# Mutating a nanobody against a halobacterial RidA protein

The target is a RidA family protein from Halobacteria. Its binding site is a largely acidic helical surface with a few hydrophobic side chains, bordered by an arginine-bearing loop.

Target: MSERITVSSGSTFEEQFGYSRAVRKGNVVKVSGTAALRDGEVVAPGDPYEQTKYILEVIEDALHEADASIDDVVQSRVYVTDFSDWEEIGRAHREVFGDVKPANTMVEISGLPKEELLLEIEVEAVVA

Starting nanobody: QVQLQESGGGLVQAGDSLRLSCAASGRTDSLRVMGWFRQAPGKEREFVAGISLYLGLTHYADFVKGRFTISRDNVKNTVYLQMNSLKPEDTAVYYCAAGLEPARYYVEDEYDYWGQGTQVTVSS

Modelled complex:
């Protein structure tokens, strides 16, 4: 009944701050806010389309580890540092979610941990 | 253990098309990305195209300019590189590569497995 799956990115910050890359409890999966970072380096600086594609690949990997998939996503929340990037971010989002069409929020925020990070995405999935 | 086998290389004339195939075998369920690199004589190996295996997202080097298309066959564990409008400058050994993690597609060191390569020669 109370099965709980946690997915780790291997980051020491997860232990230090007490969080997981993703958590599944029952049929609900939450994937933490994900940015285009790999080994402390920003992926595709200055390119919101490529950063979004990378982010969504990492999210799919986390969903897969929680026995879920992109098809299970019911909500995506997109946090951008510059709203003018919305068309490029949306293009990548559509390439992944075009048939799934999850509920979506996109809002502008004051910043992310590194200046070159243009956005962060979190998702919620519900597995049947 | 993953093994990659390229095929489809050959000699063609400028302007022709060619399709390369890369079949993956072994423990392929852990693969996350596959891609193509090429190496011309006397040059360093360079990225051509990559594809994510779960989402099917594609990535291309700038010199491709829409002439090449990477695709996958989910049933056969095979990726393809359709090369159109070939130029003599495309002459190279083309290598298939595969990686275990979401990758910076253009970074050679992030790929864990490599094929033996297939020669593509484009005559003028």
């Amino acid at each position: 009944m109370s099965e709980r799956i946690t997915v780790s990115s291997g980051s020491t910050f997860e232990e230090q701050f007490g969080y997981s890359r993703a958590v599944r409890k029952g049929n609900v999966v939450k994937v933490s806010g994900t940015a285009a970072l790999r080994d402390g380096e920003v992926v595709a600086p200055g390119d919101p389309y490529e950063q979004t594609k990378y982010i969504l690949e990492v999210i799919e990997d986390a969903l897969h580890e929680a026995d879920a998939s992109i098809d299970d996503v019911v909500q995506s929340r997109v946090y951008v540092t510059d709203f003018s990037d919305w068309e490029e971010i949306g293009r990548a989002h559509r390439e992944v979610f075009g048939d799934v069409k999850p509920a979506n929020t996109m809002v502008e925020i004051s910043g992310l941990p590194k200046e070159e990070l243009l956005l962060e995405i979190e998702v919620e999935a519900v597995v049947a | 253990q993953v093994q990659l086998q390229e095929s489809g290389g050959g000699l063609v004339q400028a302007g022709d098309s060619l399709r390369l195939s890369c079949a993956a075998s072994g423990r392929t369920d852990s693969l996350r990305v596959m891609g193509w690199f090429r190496q011309a004589p006397g040059k360093e190996r360079e990225f051509v195209a990559g594809i994510s295996l779960y989402l099917g997202l594609t990535h291309y080097a700038d010199f491709v300019k829409g002439r090449f298309t990477i695709s996958r066959d989910n049933v056969k564990n095979t990726v393809y590189l359709q090369m159109n409008s070939l130029k003599p400058e495309d002459t190279a050994v083309y290598y298939c590569a595969a990686g275990l993690e979401p990758a910076r597609y253009y970074v050679e060191d992030e790929y864990d497995y490599w094929g033996q390569g297939t020669q593509v020669t484009v005559s003028s």

Structures and outcomes alike are computed, not measured: each effect comes from comparing predicted interfaces. Numbering is sequential along each chain, without an antibody scheme. Mutations always belong to the binder and are made on the template, the best design so far.

## CDR2 on the helices, CDR3 by the loop

Binder L55 (CDR2) rests against target L56, E57, E60, I70 and V96. In CDR3, E101 and E110 form salt bridges with target R38, and Y105 hydrogen-bonds to target E57. Is L55F+E101L+Y105I+E110D a better binder than the template?

Prediction: No, it is expected to be far poorer. No reliable pose emerges, and no single mutation can be blamed.

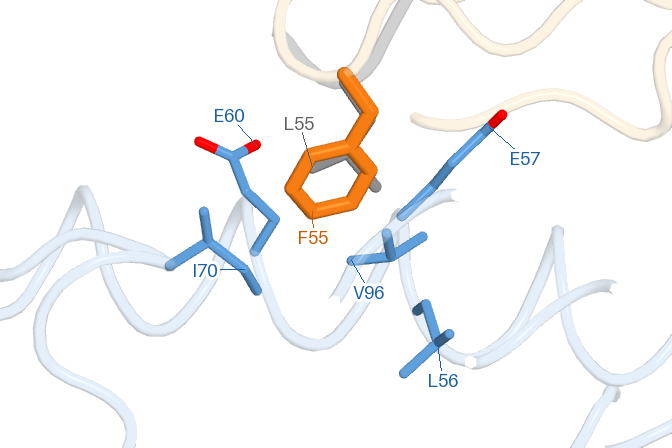
L55F beside target L56, E57, E60, I70 and V96, with the old side chain gray, the new one orange and target residues blue. Only one of the repeated predictions is pictured each time, with dashes for its possible hydrogen bonds; some don't hold up in repeat predictions, and the text doesn't count them.

What is the binding outcome of E101K, which reverses the charge of a partner of target R38?

Prediction: No meaningful shift, so the template stays. The lysine only grazes R38. The lost salt bridge seems dispensable, perhaps because binder E110 supplies another.

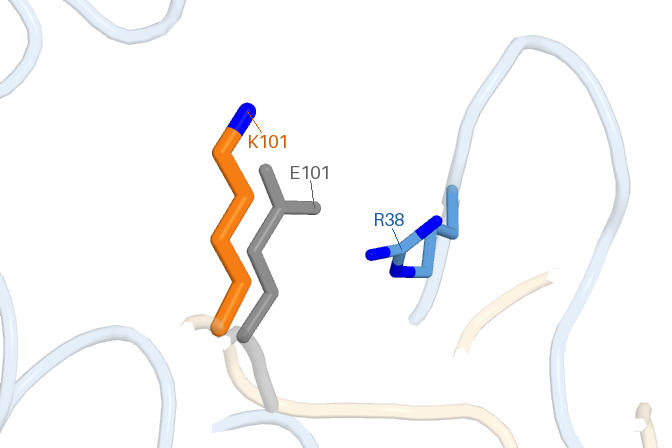
E101K beside target R38.

Binder L57 (CDR2) lies against target K53, E57 and V96. If we swap in L57I, does the binder hold on any differently?

Prediction: Yes, its modelled hold is far weaker, with no dependable placement. Isoleucine is also hydrophobic but branches nearer the backbone, so shape probably matters here.

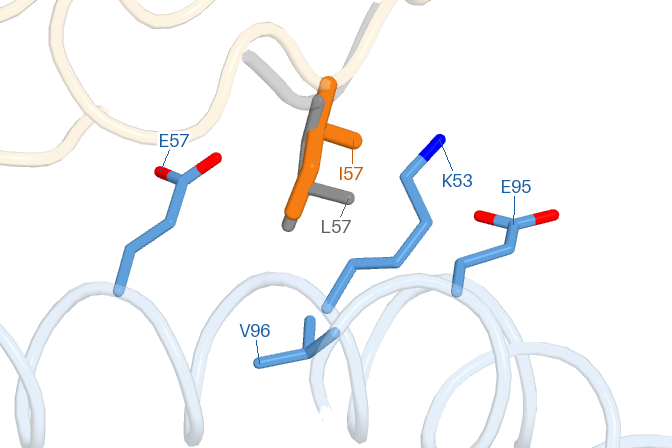
L57I beside target K53, E57, E95 and V96.

Binder T58 and P102 make backbone hydrogen bonds to target K53 and R38, respectively. Binder L55 covers the patch around target I70, and binder E110 pairs with target R38. Does L55I+T58N+P102L+E110G damage the interface?

Prediction: Yes, binding likely suffers greatly. The complex becomes uncertain; altered packing, a looser CDR3 and the lost charge could each contribute.

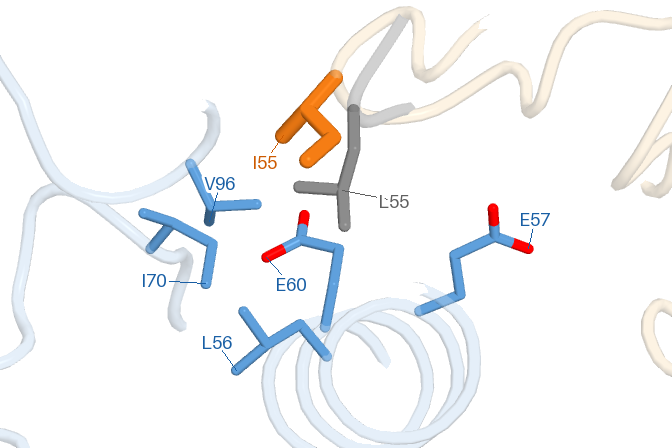
L55I laid onto the template's pose, near target L56, I70 and V96.

Binder Y54 (CDR2) touches target E60 and hydrogen-bonds to target H64. How does Y54F fare against the template?

Prediction: It fares about equally and is not kept. The ring still meets both residues, suggesting that the hydroxyl's hydrogen bond adds little.

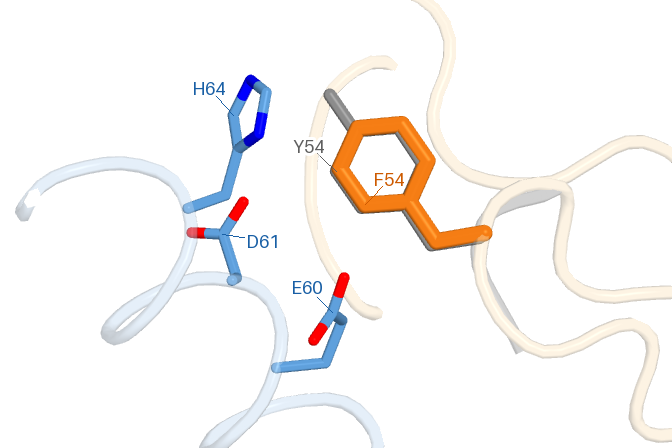
Y54F beside target E60, D61 and H64.

Binder A103 (CDR3) only brushes target R38 and Y54. Is A103F a better binder than the template?

Prediction: No, they are computed to be on par, and alanine stays. The ring reaches target Y54, E57, V58 and D61, and binder R32 gains a salt bridge to target E60. However, binder H59 loses its hydrogen bond to target E50, and binder R104 leaves target E41 and V43. The gains and losses plausibly cancel.

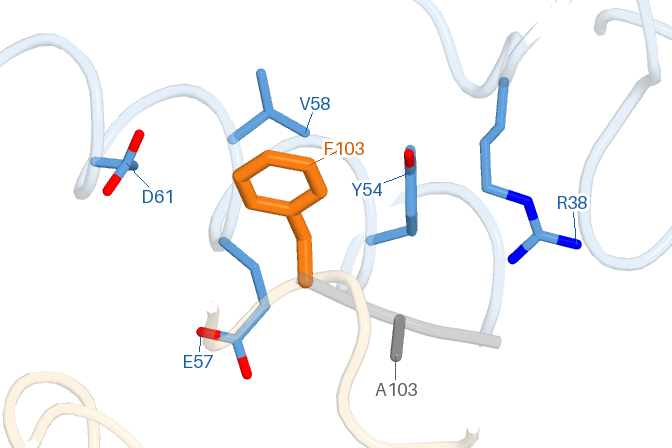
A103F beside target R38, Y54, E57, V58 and D61.

What is the binding outcome of L55Q, which replaces the leucine against target L56, I70 and V96?

Prediction: A large reduction in expected binding, with no convincing pose. Glutamine is similar in size, but its polar amide probably finds few partners in this hydrophobic patch.

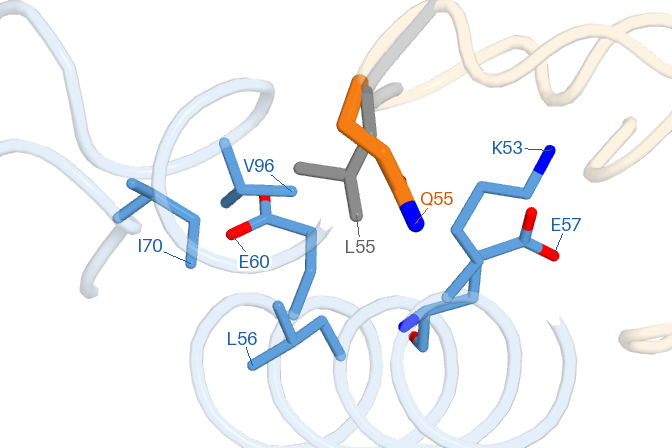
L55Q laid onto the template's pose, near target L56, I70 and V96.

## Around the acidic helix

Binder S52 (CDR2) touches target E57. With S52H swapped in, does the binder hold on any differently?

Prediction: Yes, it is modelled to hold on better and becomes the template. Histidine reaches both target E57 and E60. Binder R32 gains a salt bridge to target E60 and binder H59 a hydrogen bond to target E57, though binder Y54 stops packing against target H64. Fuller engagement of the glutamates may explain the gain.

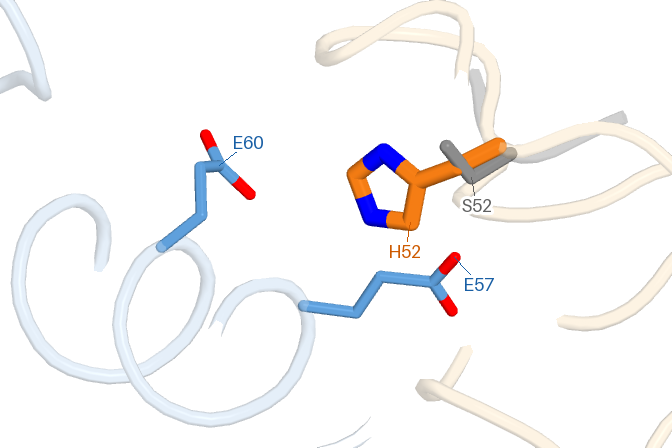
S52H beside target E57 and E60.

Binder H52 now touches target E57 and E60, and binder Y54 touches target E60. In CDR3, E101 pairs with target R38 and A103 skims target Y54. Does H52T+Y54R+E101K+A103P damage the interface?

Prediction: No, it likely benefits binding, and all four mutations carry forward. Binder T52 hydrogen-bonds to target E57, while binder R54 forms salt bridges with target E60 and D61 and leans on target H64. Binder K101 sits near the like-charged target R38, binder P103 makes little contact, and binder H59 loses contacts with target K53 and E57. Arginine suits this acidic surface and may drive the gain, but it is not tested alone.

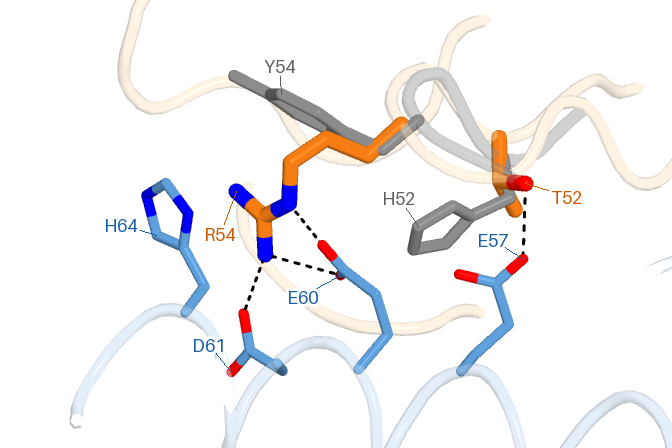
Y54R and H52T beside target E57, E60, D61 and H64.

Binder R32 (CDR1) pairs with target D61, both interface leucines meet target V96, and binder R104 lies against target R38 and V43. How does R32L+L55F+L57V+R104Y fare against the template?

Prediction: It fares far worse and cannot be placed reliably. Valine branches like the isoleucine tried at position 57, making L57V a suspect, though any of the four could contribute.

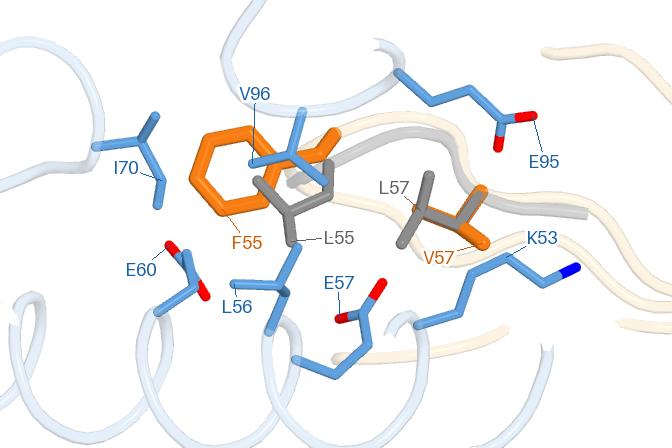
L55F and L57V laid onto the template's pose, near target K53, E57, I70 and V96.

Binder P102 makes a backbone hydrogen bond to target R38 and touches target E57, V58 and D61. Is P102Y a better binder than the template?

Prediction: No, it is expected to be poorer. Tyrosine keeps the backbone bond, touches target Y54 and hydrogen-bonds to target E57 and D61. Yet binder R54 loses its salt bridge to target E60, and binder L55 leaves target I70. The larger ring may make its contacts at the cost of shifting CDR2.

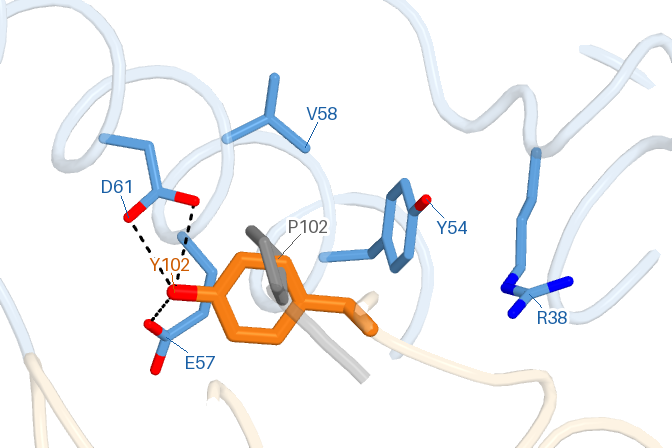
P102Y beside target R38, Y54, E57, V58 and D61.

What is the binding outcome of L57R, at the leucine lying against target K53, E57 and V96?

Prediction: A large reduction in modelled binding, leaving no trustworthy pose. Although the target is acidic overall, this spot probably needs leucine's shape, and target K53 may also repel arginine.

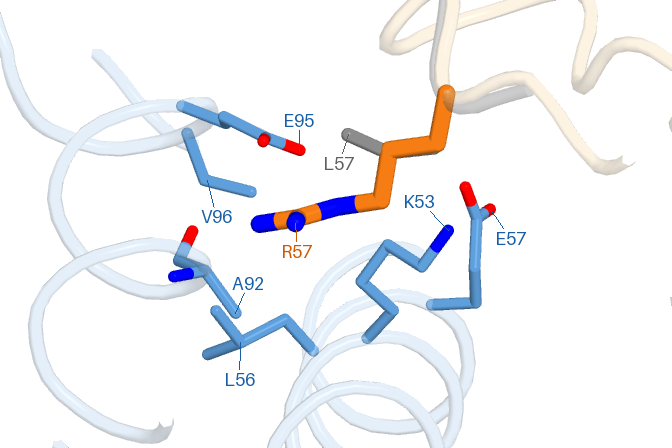
L57R laid onto the template's pose, near target K53, E57, E95 and V96.

## The loop edge and the wider binding face

Binder E110 forms a salt bridge with target R38. If we swap in E110S, does the binder hold on any differently?

Prediction: Yes, its computed hold weakens. Serine hydrogen-bonds to R38 but cannot balance its charge, which may matter especially with binder K101 and R104 nearby.

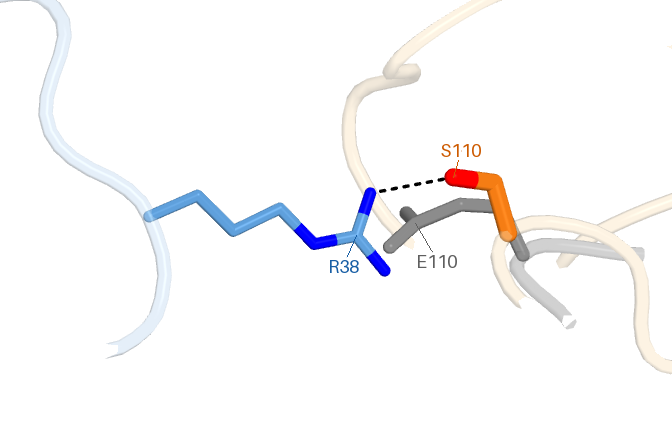
E110S beside target R38.

Binder R32 pairs with target D61, binder R54 with target E60 and D61, and both leucines contact target E57 and V96. Does R32Q+R54S+L55I+L57F damage the interface?

Prediction: Yes, binding likely suffers severely, and no clear arrangement is found. Charge pairing and hydrophobic shape change together, so their effects cannot be separated.

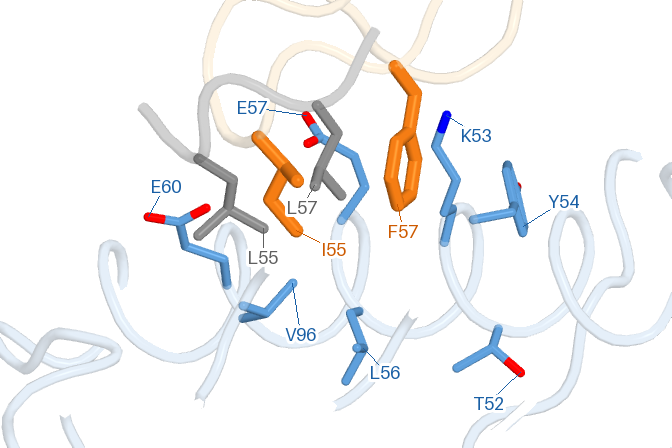
L55I and L57F beside target K53, L56, E57, E60 and V96.

Binder T52 hydrogen-bonds to target E57 and binder P103 grazes target Y54, while binder G99 and Y105 have no consistent target contact in this template. How does T52S+G99A+P103A+Y105R fare?

Prediction: It fares far worse, with no dependable pose. The old contacts explain little. Serine 52 and alanine 103 both occur in the starting binder, so suspicion falls on G99A or Y105R disturbing CDR3, though neither is isolated.

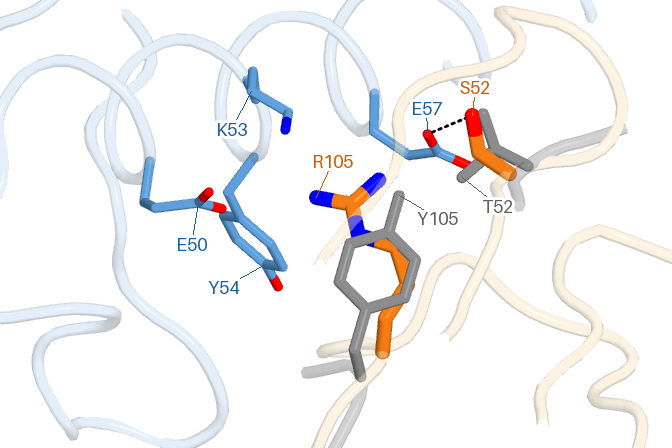
Y105R and T52S beside target E50, K53, Y54 and E57.

Binder R104 touches target V43 and the like-charged target R38. Is R104D a better binder than the template?

Prediction: No, they are expected to be on par, so arginine stays. Aspartate touches R38 without a salt bridge and gives up V43. Relief from repulsion may offset the lost packing.

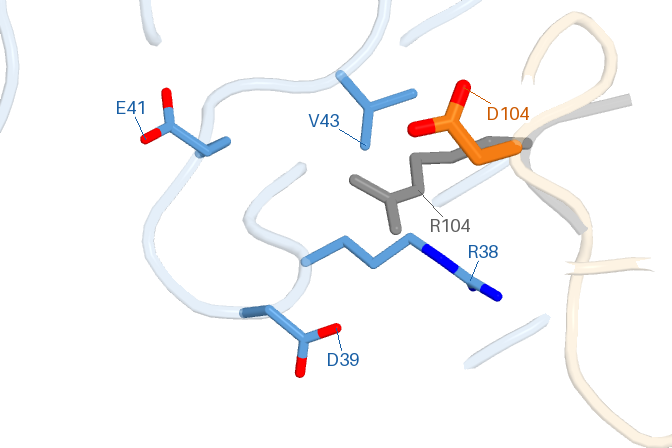
R104D beside target R38, D39, E41 and V43.

Binder M34 (CDR1) makes no lasting contact with the target. What is the binding outcome of M34V?

Prediction: A large improvement in computed binding, making this the template. Valine has no consistent target contact either, but binder K101 now rests against target R38 and binder P102 against target Y54. These additions hardly explain so large an effect; the compact, less flexible side chain may help position the binding loops.

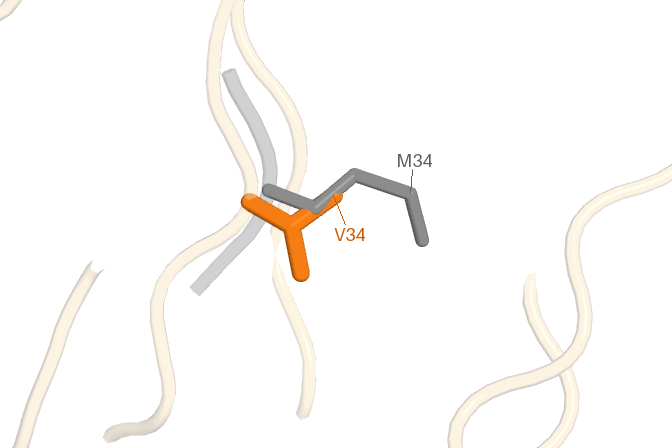
M34V, with no target residue close enough to be drawn.

Binder L55 and L57 meet target E57 and V96, binder P102 touches target R38, Y54, E57 and V58, and binder E110 pairs with target R38. With L55S+L57I+P102F+E110Y, does the binder hold on any differently?

Prediction: Yes, its modelled hold is far weaker and its placement uncertain. Each position has already been sensitive to a single mutation, so several causes are plausible.

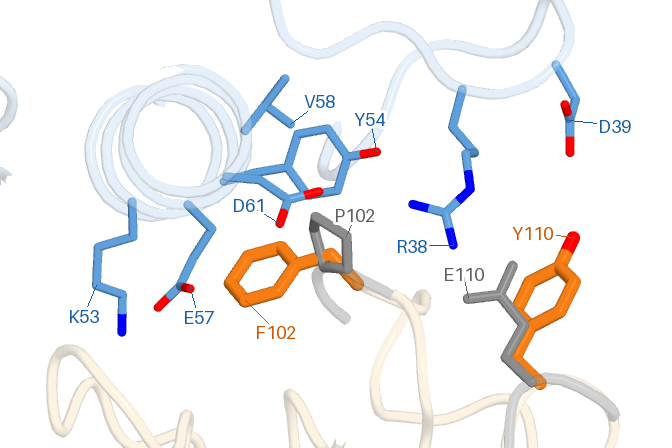
P102F and E110Y laid onto the template's pose, near target R38, Y54, E57 and D61.

## The whole interface

The best design carries M34V+S52T+Y54R+E101K+A103P. It has a confidently modelled interface and is predicted to bind far better than the starting nanobody.

Its sequence: QVQLQESGGGLVQAGDSLRLSCAASGRTDSLRVVGWFRQAPGKEREFVAGITLRLGLTHYADFVKGRFTISRDNVKNTVYLQMNSLKPEDTAVYYCAAGLKPPRYYVEDEYDYWGQGTQVTVSS

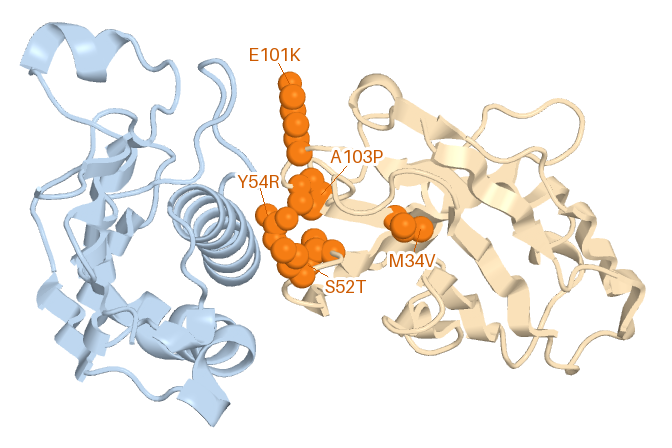
The whole final complex, with the target pale blue, the binder pale orange and side chains that differ from the start as orange spheres.

The predictions favor leucines at binder positions 55 and 57, covering the patch around target V96. Around them, they favor polar and positive partners for target E57, E60 and D61. Histidine improves on serine at binder position 52, and the best design combines threonine there with arginines at 32 and 54, whose individual contributions are untested. In CDR3, they favor proline at 102 and a glutamate at 110 to pair with target R38. Away from direct contact, they strongly prefer valine to methionine at binder position 34.

Binder positions 101, 103 and 104 tolerate the single mutations tried, without clear gain. The predictions argue against changing the leucines, even to isoleucine at 57, against removing the charge at 110, and against bulky CDR3 residues that gain local contacts while loosening others.